Researcher: The target is HPr, a phosphocarrier protein from Enterobacteriaceae.

Its sequence is: MPTQISYTQDIILPNEHGLHARPATALVKLIKTFTSEIMISNLNGSGDNVNGRSMMKVVALGVKKGHCMRFTATGEDAQQAIETIAKEIENGLGE

The starting design, a 76-residue minibinder, is: MTAEERFEERMVRYLDEIIRAKRALRRARERGRASRSLERDFERLERLLDEAFEKDSEDGIEDFDAIMRRFRRAVQ

Modelled complex:
């Protein structure tokens, strides 16, 4: 059986107005460029783990400025995915 | 503006509309005013948008504006 490779990182959202439509779209588009499964939870919310490819579920996390998101990536490009996502979130997802 | 950029801007607009609609639906629920048809219309809006983002395509999204108008009238 192949060894499953998983990488988890907690990332703070800096965006003044939270993960609203534009940064949420940028995040989901970025996630779709990787082959890994990427799961997201809002540690300051319910903690429910959602698929990062589902726009409506990502928005439903209700992530606000300063909230901590937990990303768990599984697959061959999981480490690169997490590192890239962290960098783009820290840079404000185009805001 | 490229076709890809136009598509992305439309998707962001639709998502903005759904975010506001969800807020309004939550208020209607809190006041006991969320009918079954209001809930079904919102679920349809969510499915249409998720499908568009999944497929990178507006195929099937043409009903979005009509359903959103009906939703807005009902949620007031």
């Amino acid at each position: 059986m192949p060894t499953q490779i998983s990488y988890t990182q907690d990332i703070i959202l800096p965006n003044e107005h939270g993960l609203h439509a534009r940064p949420a779209t940028a995040l989901v588009k970025l996630i779709k460029t990787f082959t890994s499964e990427i799961m997201i939870s809002n540690l300051n919310g319910s903690g429910d783990n959602v698929n990062g490819r589902s726009m409506m579920k990502v928005v439903a996390l209700g992530v606000k400025k300063g909230h901590c998101m937990r990303f768990t990536a599984t697959g061959e490009d999981a480490q690169q995915a997490i590192e890239t996502i962290a960098k783009e979130i820290e840079n404000g997802l185009g805001e | 503006m490229t076709a890809e950029e136009r598509f992305e801007e439309r998707m962001v607009r639709y998502l903005d509309e759904i975010i506001r609609a969800k807020r309004a639906l939550r208020r209607a629920r809190e006041r006991g005013r969320a009918s079954r048809s209001l809930e079904r219309d919102f679920e349809r809006l969510e499915r249409l948008l998720d499908e568009a983002f999944e497929k990178d395509s507006e195929d099937g999204i043409e009903d979005f504006d009509a359903i959103m108008r009906r939703f807005r009238r009902a949620v007031q």

Where do they meet?

Modeller: The site is mostly helical. It includes the target's nonpolar Ala21, Met55, Met56 and Val59, polar Thr25, and positively charged Arg22, Lys29 and Lys32. The binder faces it with helices 1 and 2 and a loop. All structures and binding outcomes here are computed, with no experiment behind them.

Researcher: What happens with Ile18Val and Ile19Met, in the binder's helix 1?

Modeller: Ile18 rests against target Met56, and Ile19 against target Ala21 and Val59. Predicted binding is improved, making this the best design so far. The new residues keep the same partners, so the contacts don't explain the gain, though flexible methionine may fit more comfortably.

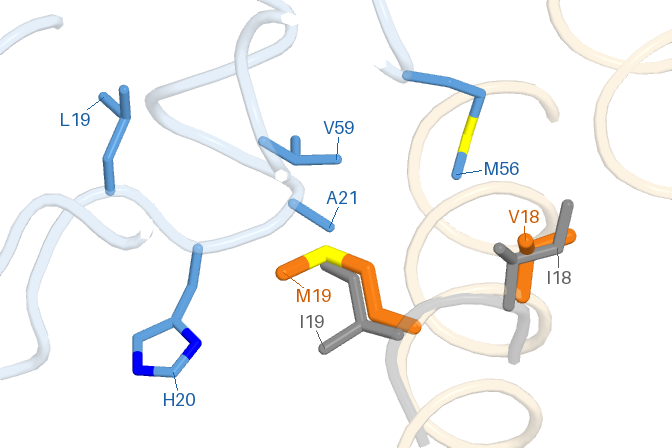
Ile18Val and Ile19Met, with old side chains gray, new ones orange, and target residues including Ala21, Met56 and Val59 blue. In every panel, a dashed line is a polar contact in that particular model; the text goes by what most predictions agree on, which may be fewer bonds.

Researcher: Building on that, what about Asp16Arg with Met19Asn?

Modeller: Asp16, also in helix 1, grazes target Ala21, while Met19 covers target Ala21 and Val59. This variant is far inferior by the score. Arg16 sits near target Arg22, Asn19 only brushes the surface, and binder Val12 loses target Ala21. Charge repulsion and lost nonpolar contact could both contribute.

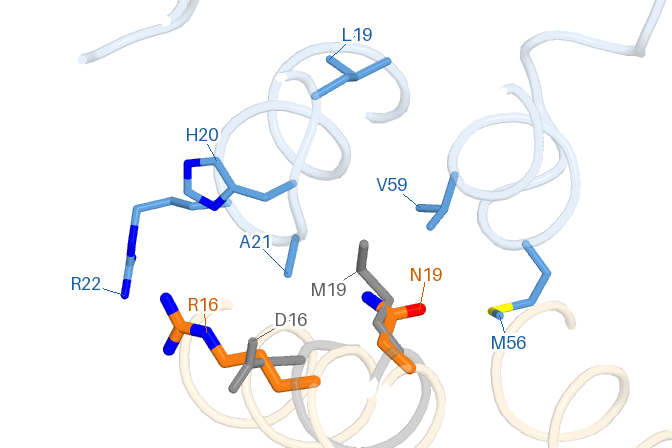
Asp16Arg and Met19Asn beside target Ala21, Arg22, Met56 and Val59.

Researcher: And Glu8Gln with Val12Tyr, earlier in that helix?

Modeller: Glu8 lies against target Lys29, and Val12 nestles among target Ala21, Arg22 and Thr25. Predicted binding is greatly reduced. Gln8 hardly reaches the lysine, and Tyr12 keeps only the arginine. Binder Asp56, in the loop, also loses its salt bridge to target Lys32. Tyrosine may be too bulky here, although its effect isn't isolated.

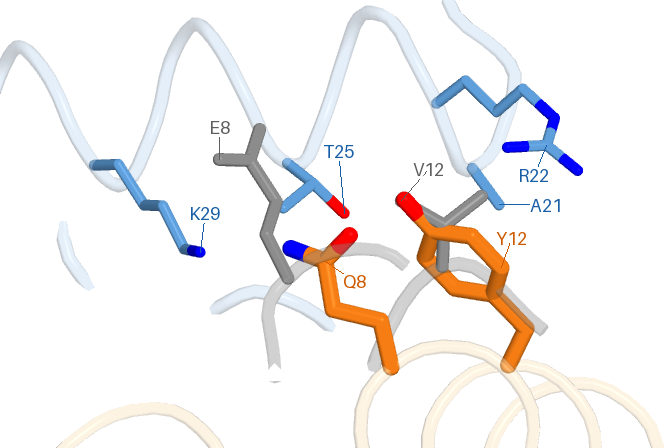
Glu8Gln and Val12Tyr with target Ala21, Arg22, Thr25 and Lys29.

Researcher: How do Leu15Trp and Phe53Glu fare?

Modeller: Leu15, in helix 1, contacts target Ala21, Met55 and Val59. Phe53, in helix 2, lies on target Thr25 and Met55, and its backbone hydrogen-bonds to target Lys32. The pair is far inferior by the score. No reliable bound arrangement emerges, so new contacts are unknown. Tryptophan might crowd the patch, while glutamate puts a charge where a nonpolar ring was.

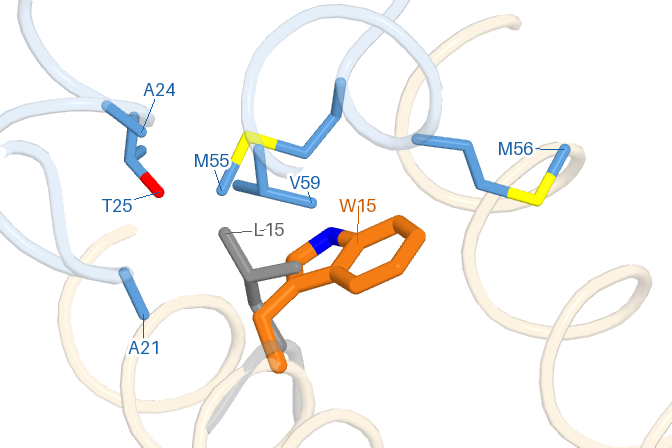
Leu15Trp with target Ala21, Met55 and Val59.

Researcher: What about Leu15Val with Asp50Ile?

Modeller: Leu15 has those same three partners. Asp50, in helix 2, touches target Met56 and hydrogen-bonds to its backbone. Predicted binding is sharply reduced. Val15 falls short of target Val59, and Ile50 makes no lasting contact. The likely costs are valine's shorter reach and an isoleucine side chain that cannot accept a hydrogen bond.

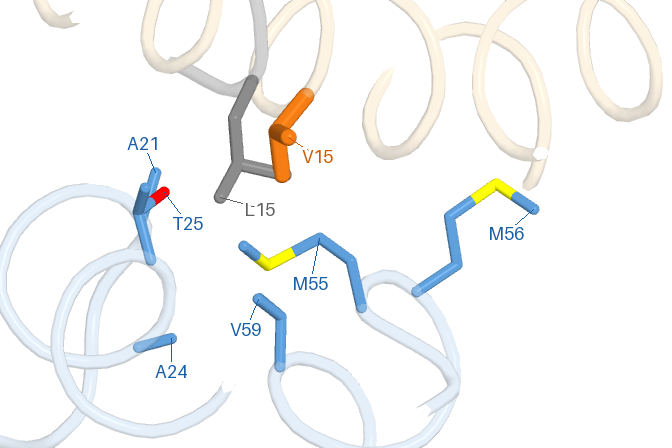
Leu15Val near target Ala21, Met55 and Val59.

Researcher: What do Glu8Asp and Val18Arg do?

Modeller: Glu8 leans on target Lys29, and Val18 on target Met56. By the score, the result is far inferior. Asp8 forms a salt bridge with the lysine and Arg18 still touches the methionine, but binder Met19 loses target Val59. A long, charged residue may disturb the neighbouring nonpolar packing by more than a salt bridge repays.

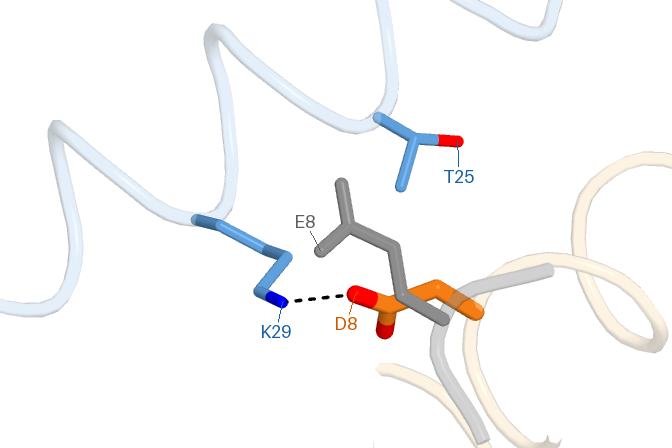
Glu8Asp beside target Thr25 and Lys29.

Researcher: And Asp50Leu with Phe53Val?

Modeller: Asp50 bonds to the backbone of target Met56, and Phe53 covers target Thr25 and Met55. Predicted binding is greatly reduced, and the binder cannot be placed with confidence. Leucine lacks aspartate's hydrogen-bonding oxygens and valine is much smaller than phenylalanine, so helix 2 plausibly loses two footholds.

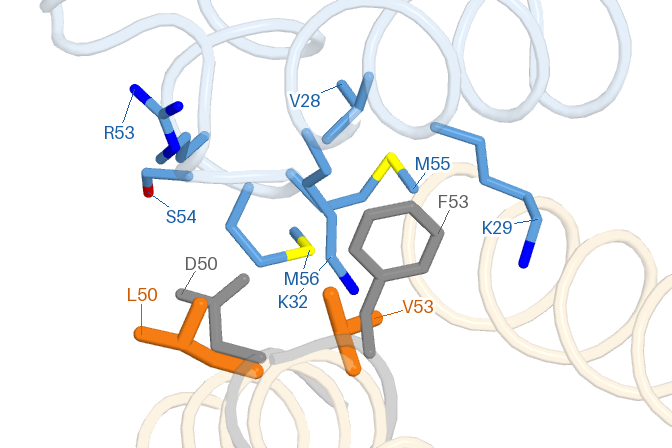
Asp50Leu and Phe53Val, laid onto the earlier design's pose, with target Lys32, Met55 and Met56.

Researcher: What about Glu43Arg with Asp50Glu, both in helix 2?

Modeller: Glu43 has no stable target contact, while Asp50 has its bond to target Met56. Predicted binding is improved, and both replacements join the best design so far. Arg43 also lacks a steady partner, but Glu50 hydrogen-bonds to target Ser54 and the backbones of Met55 and Met56. An extra methylene probably brings the carboxylate within reach of more donors, though a contribution from Arg43 can't be excluded.

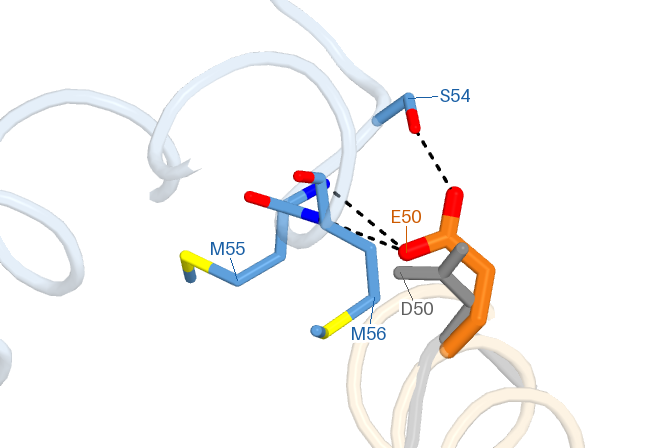
Asp50Glu with target Ser54, Met55 and Met56.

Researcher: From there, how do Val12Tyr and Glu50Leu compare?

Modeller: Val12 sits among target Ala21, Arg22 and Thr25, and Glu50 holds the new hydrogen bonds. The variant is far inferior by the score, with no trustworthy placement. Leucine's side chain cannot make those bonds, and tyrosine may again be too large.

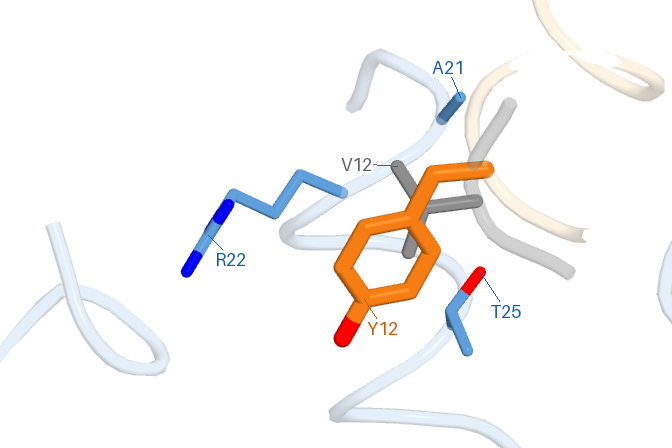
Val12Tyr beside target Ala21, Arg22 and Thr25.

Researcher: And Asp16His with Met19Tyr?

Modeller: Asp16 skims target Ala21, and Met19 now contacts target His20, Ala21 and Val59. Predicted binding is strongly reduced. The complex is too uncertain to read contacts from, but a rigid ring may not follow the surface as methionine does. Histidine's share is unknown.

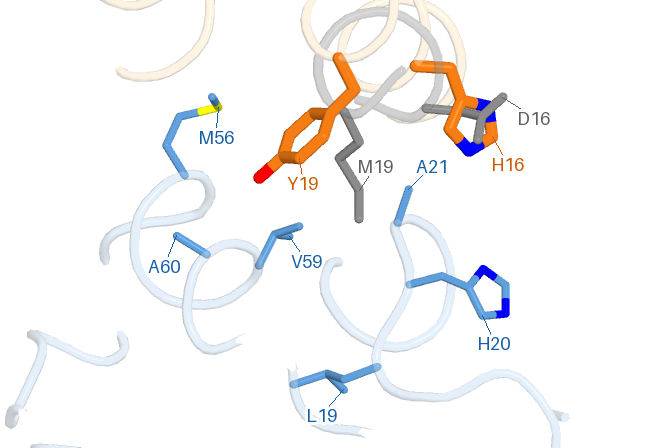
Asp16His and Met19Tyr near target His20, Ala21 and Val59.

Researcher: What follows from Glu8Val with Glu50Phe?

Modeller: In this design Glu8 forms a salt bridge with target Lys29, and Glu50 bonds to target Ser54, Met55 and Met56. Replacing both is far inferior by the score. No dependable pose results, perhaps because neither nonpolar side chain can take over those polar interactions.

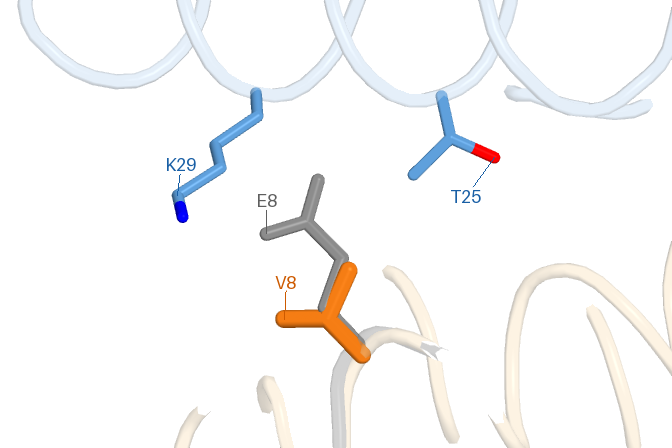
Glu8Val, laid onto the earlier design's pose, with target Thr25 and Lys29.

Researcher: What about Val12Ile with Glu50Met?

Modeller: Val12 touches target Ala21, Arg22 and Thr25, while Glu50 has its hydrogen-bond network. Predicted binding is greatly reduced. Ile12 keeps valine's partners, but Met50 only grazes target Met56, and binder Asp56 loses its bridge to target Lys32. This suggests that length without a carboxylate is insufficient at position 50.

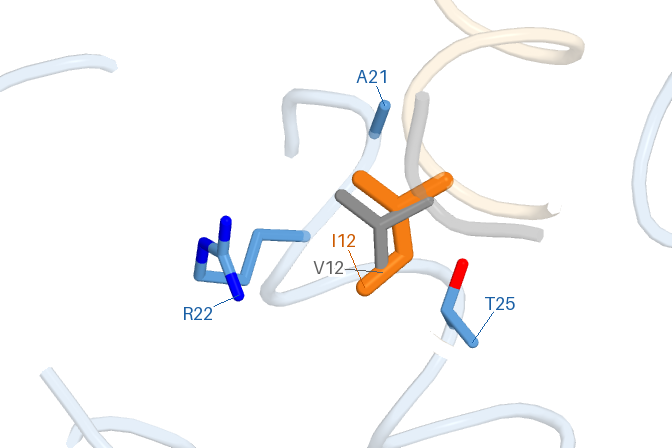
Val12Ile among target Ala21, Arg22 and Thr25.

Researcher: And Glu9Asp with Glu50Asn?

Modeller: Glu9, in helix 1, pairs with target Arg22, and Glu50 bonds to target Ser54, Met55 and Met56. This one is inferior by the score. Asp9 preserves the salt bridge, while Asn50 keeps only Met56 as a partner. Retaining that backbone bond may be why the loss is milder than in variants with a nonpolar residue there.

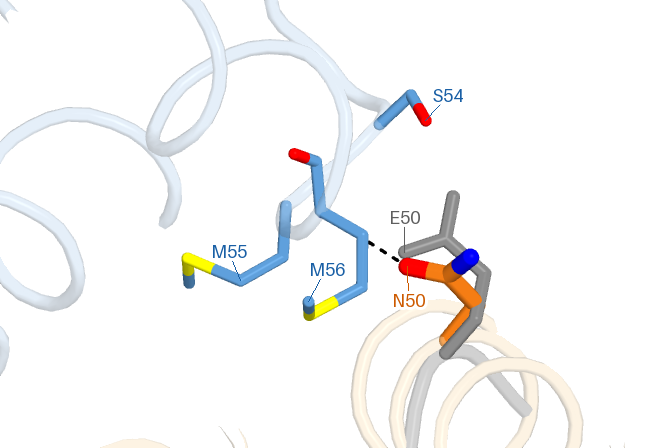
Glu50Asn beside target Ser54, Met55 and Met56.

Researcher: How does Glu8Ala with Asp16Glu do?

Modeller: Glu8 bridges to target Lys29, and Asp16 scarcely meets target Ala21. Predicted binding is reduced. Glu16 now rests on that alanine, but Ala8 has no consistent contact and binder Met19 loses target His20. The added contact apparently fails to offset the losses.

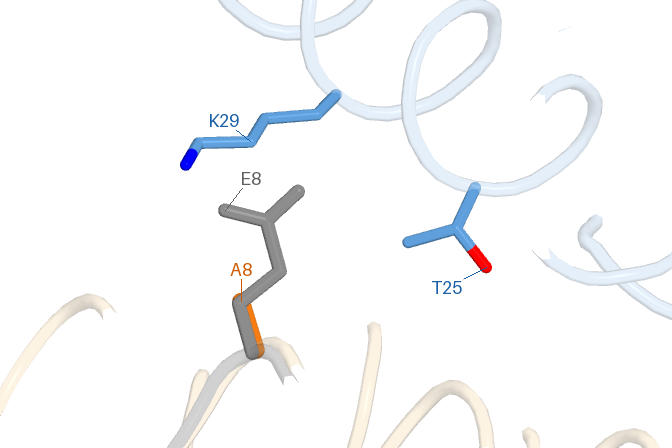
Glu8Ala with target Thr25 and Lys29.

Researcher: What about Val18Ile with Leu49Met?

Modeller: Val18 lies against target Met56, which Leu49 brushes from helix 2. The variant is inferior by the score. Both new residues sit against that methionine, so the contacts offer no clear explanation. Crowding is one possibility.

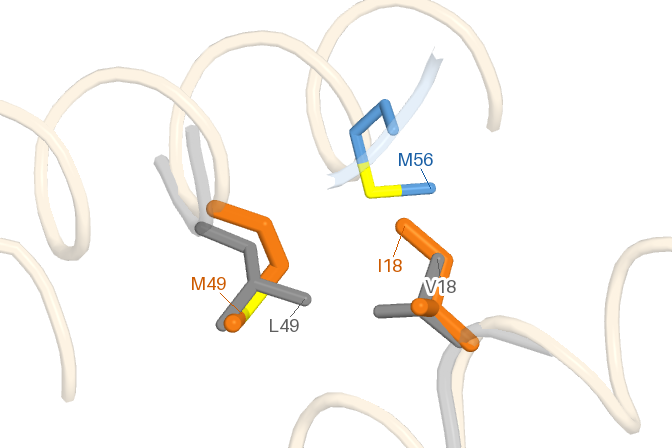
Val18Ile and Leu49Met around target Met56.

Researcher: And Leu15Phe with Glu46Leu?

Modeller: Leu15 meets target Ala21, Met55 and Val59, and Glu46, in helix 2, touches target Met56. Predicted binding is sharply reduced. Leu46 keeps that contact and Phe15 gains it, but binder Met19 trades target His20, Ala21 and Val59 for Met56. The larger ring may displace its neighbour one helical turn away.

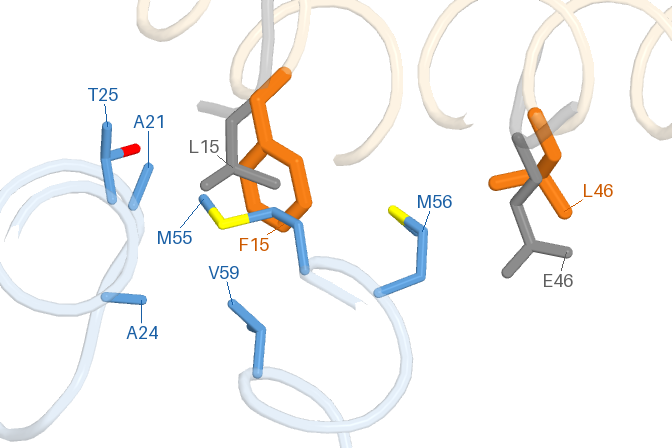
Leu15Phe and Glu46Leu with target Ala21, Met55, Met56 and Val59.

Researcher: What do Glu8Trp and Glu9Asp do?

Modeller: Glu8 and Glu9 form salt bridges with target Lys29 and Arg22, respectively. The variant is superior by the score and becomes the best design so far. Trp8 lies across target Thr25 and Lys29, Asp9 keeps its bridge, and the backbone of binder Glu54 gains a hydrogen bond to target Lys32. The broad ring probably suits threonine's methyl group and lysine's carbon chain, though neither replacement is assessed alone.

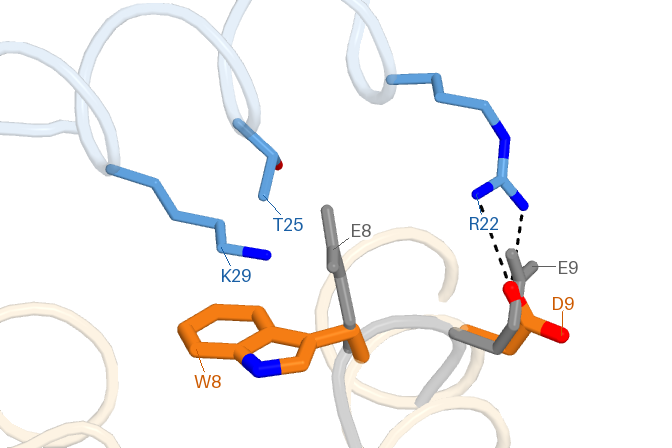
Glu8Trp and Glu9Asp beside target Arg22, Thr25 and Lys29.

Researcher: And Leu15Val with Glu50Arg?

Modeller: Leu15 still contacts target Ala21, Met55 and Val59, and Glu50 bonds to target Ser54, Met55 and Met56. Predicted binding is greatly reduced, without a reliable bound structure. Valine probably underfills the patch, while arginine offers hydrogen-bond donors where the target appears to need an acceptor.

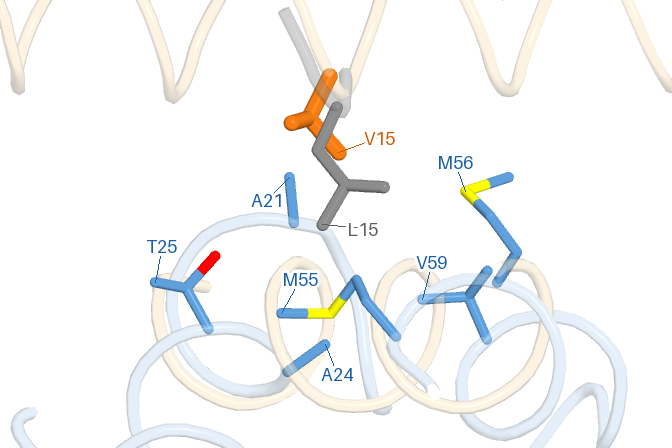
Leu15Val, laid onto the earlier design's pose, with target Ala21, Met55 and Val59.

Researcher: Which design is best overall?

Modeller: The one carrying Glu8Trp, Glu9Asp, Ile18Val, Ile19Met, Glu43Arg and Asp50Glu. It is far superior to the start by the score, and its interface is confidently predicted.

Its sequence is: MTAEERFWDRMVRYLDEVMRAKRALRRARERGRASRSLERDFRRLERLLEEAFEKDSEDGIEDFDAIMRRFRRAVQ

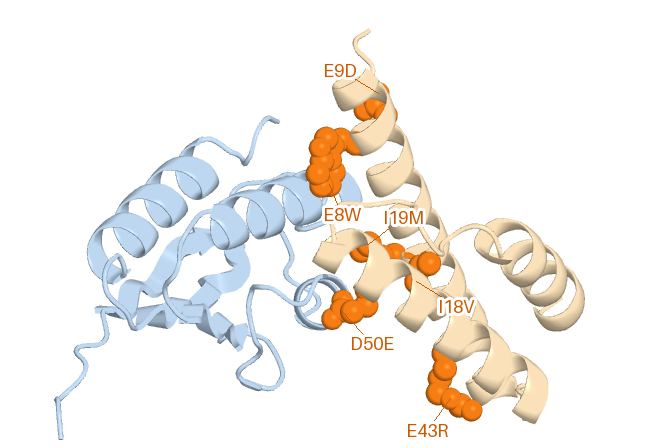
The final complex, with the target pale blue, the binder pale orange, and side chains that differ from the start as orange spheres.

Researcher: What does this target want from a binder?

Modeller: The replacements come in pairs, so preferences at single positions are inferences. The predictions favor a closely fitted nonpolar centre: compact Val12 against target Ala21, Arg22 and Thr25, Leu15 and flexible Met19 spanning target Ala21 and Val59, small Val18 on target Met56, and aromatic Phe53 over target Thr25 and Met55.

At binder position 50 they favor a hydrogen-bond acceptor, with glutamate reaching target Ser54 and the adjoining backbone. Around the edge, they favor acidic residues at binder positions 9 and 56, opposite target Arg22 and Lys32, and tryptophan at position 8 along target Lys29.

They disfavor variants with aromatic rings at binder positions 12, 15 or 19, shorter side chains at 15, 19 or 53, or arginine at 16 or 18. Most consistently, every variant with a nonpolar or positive residue at position 50 has greatly reduced predicted binding.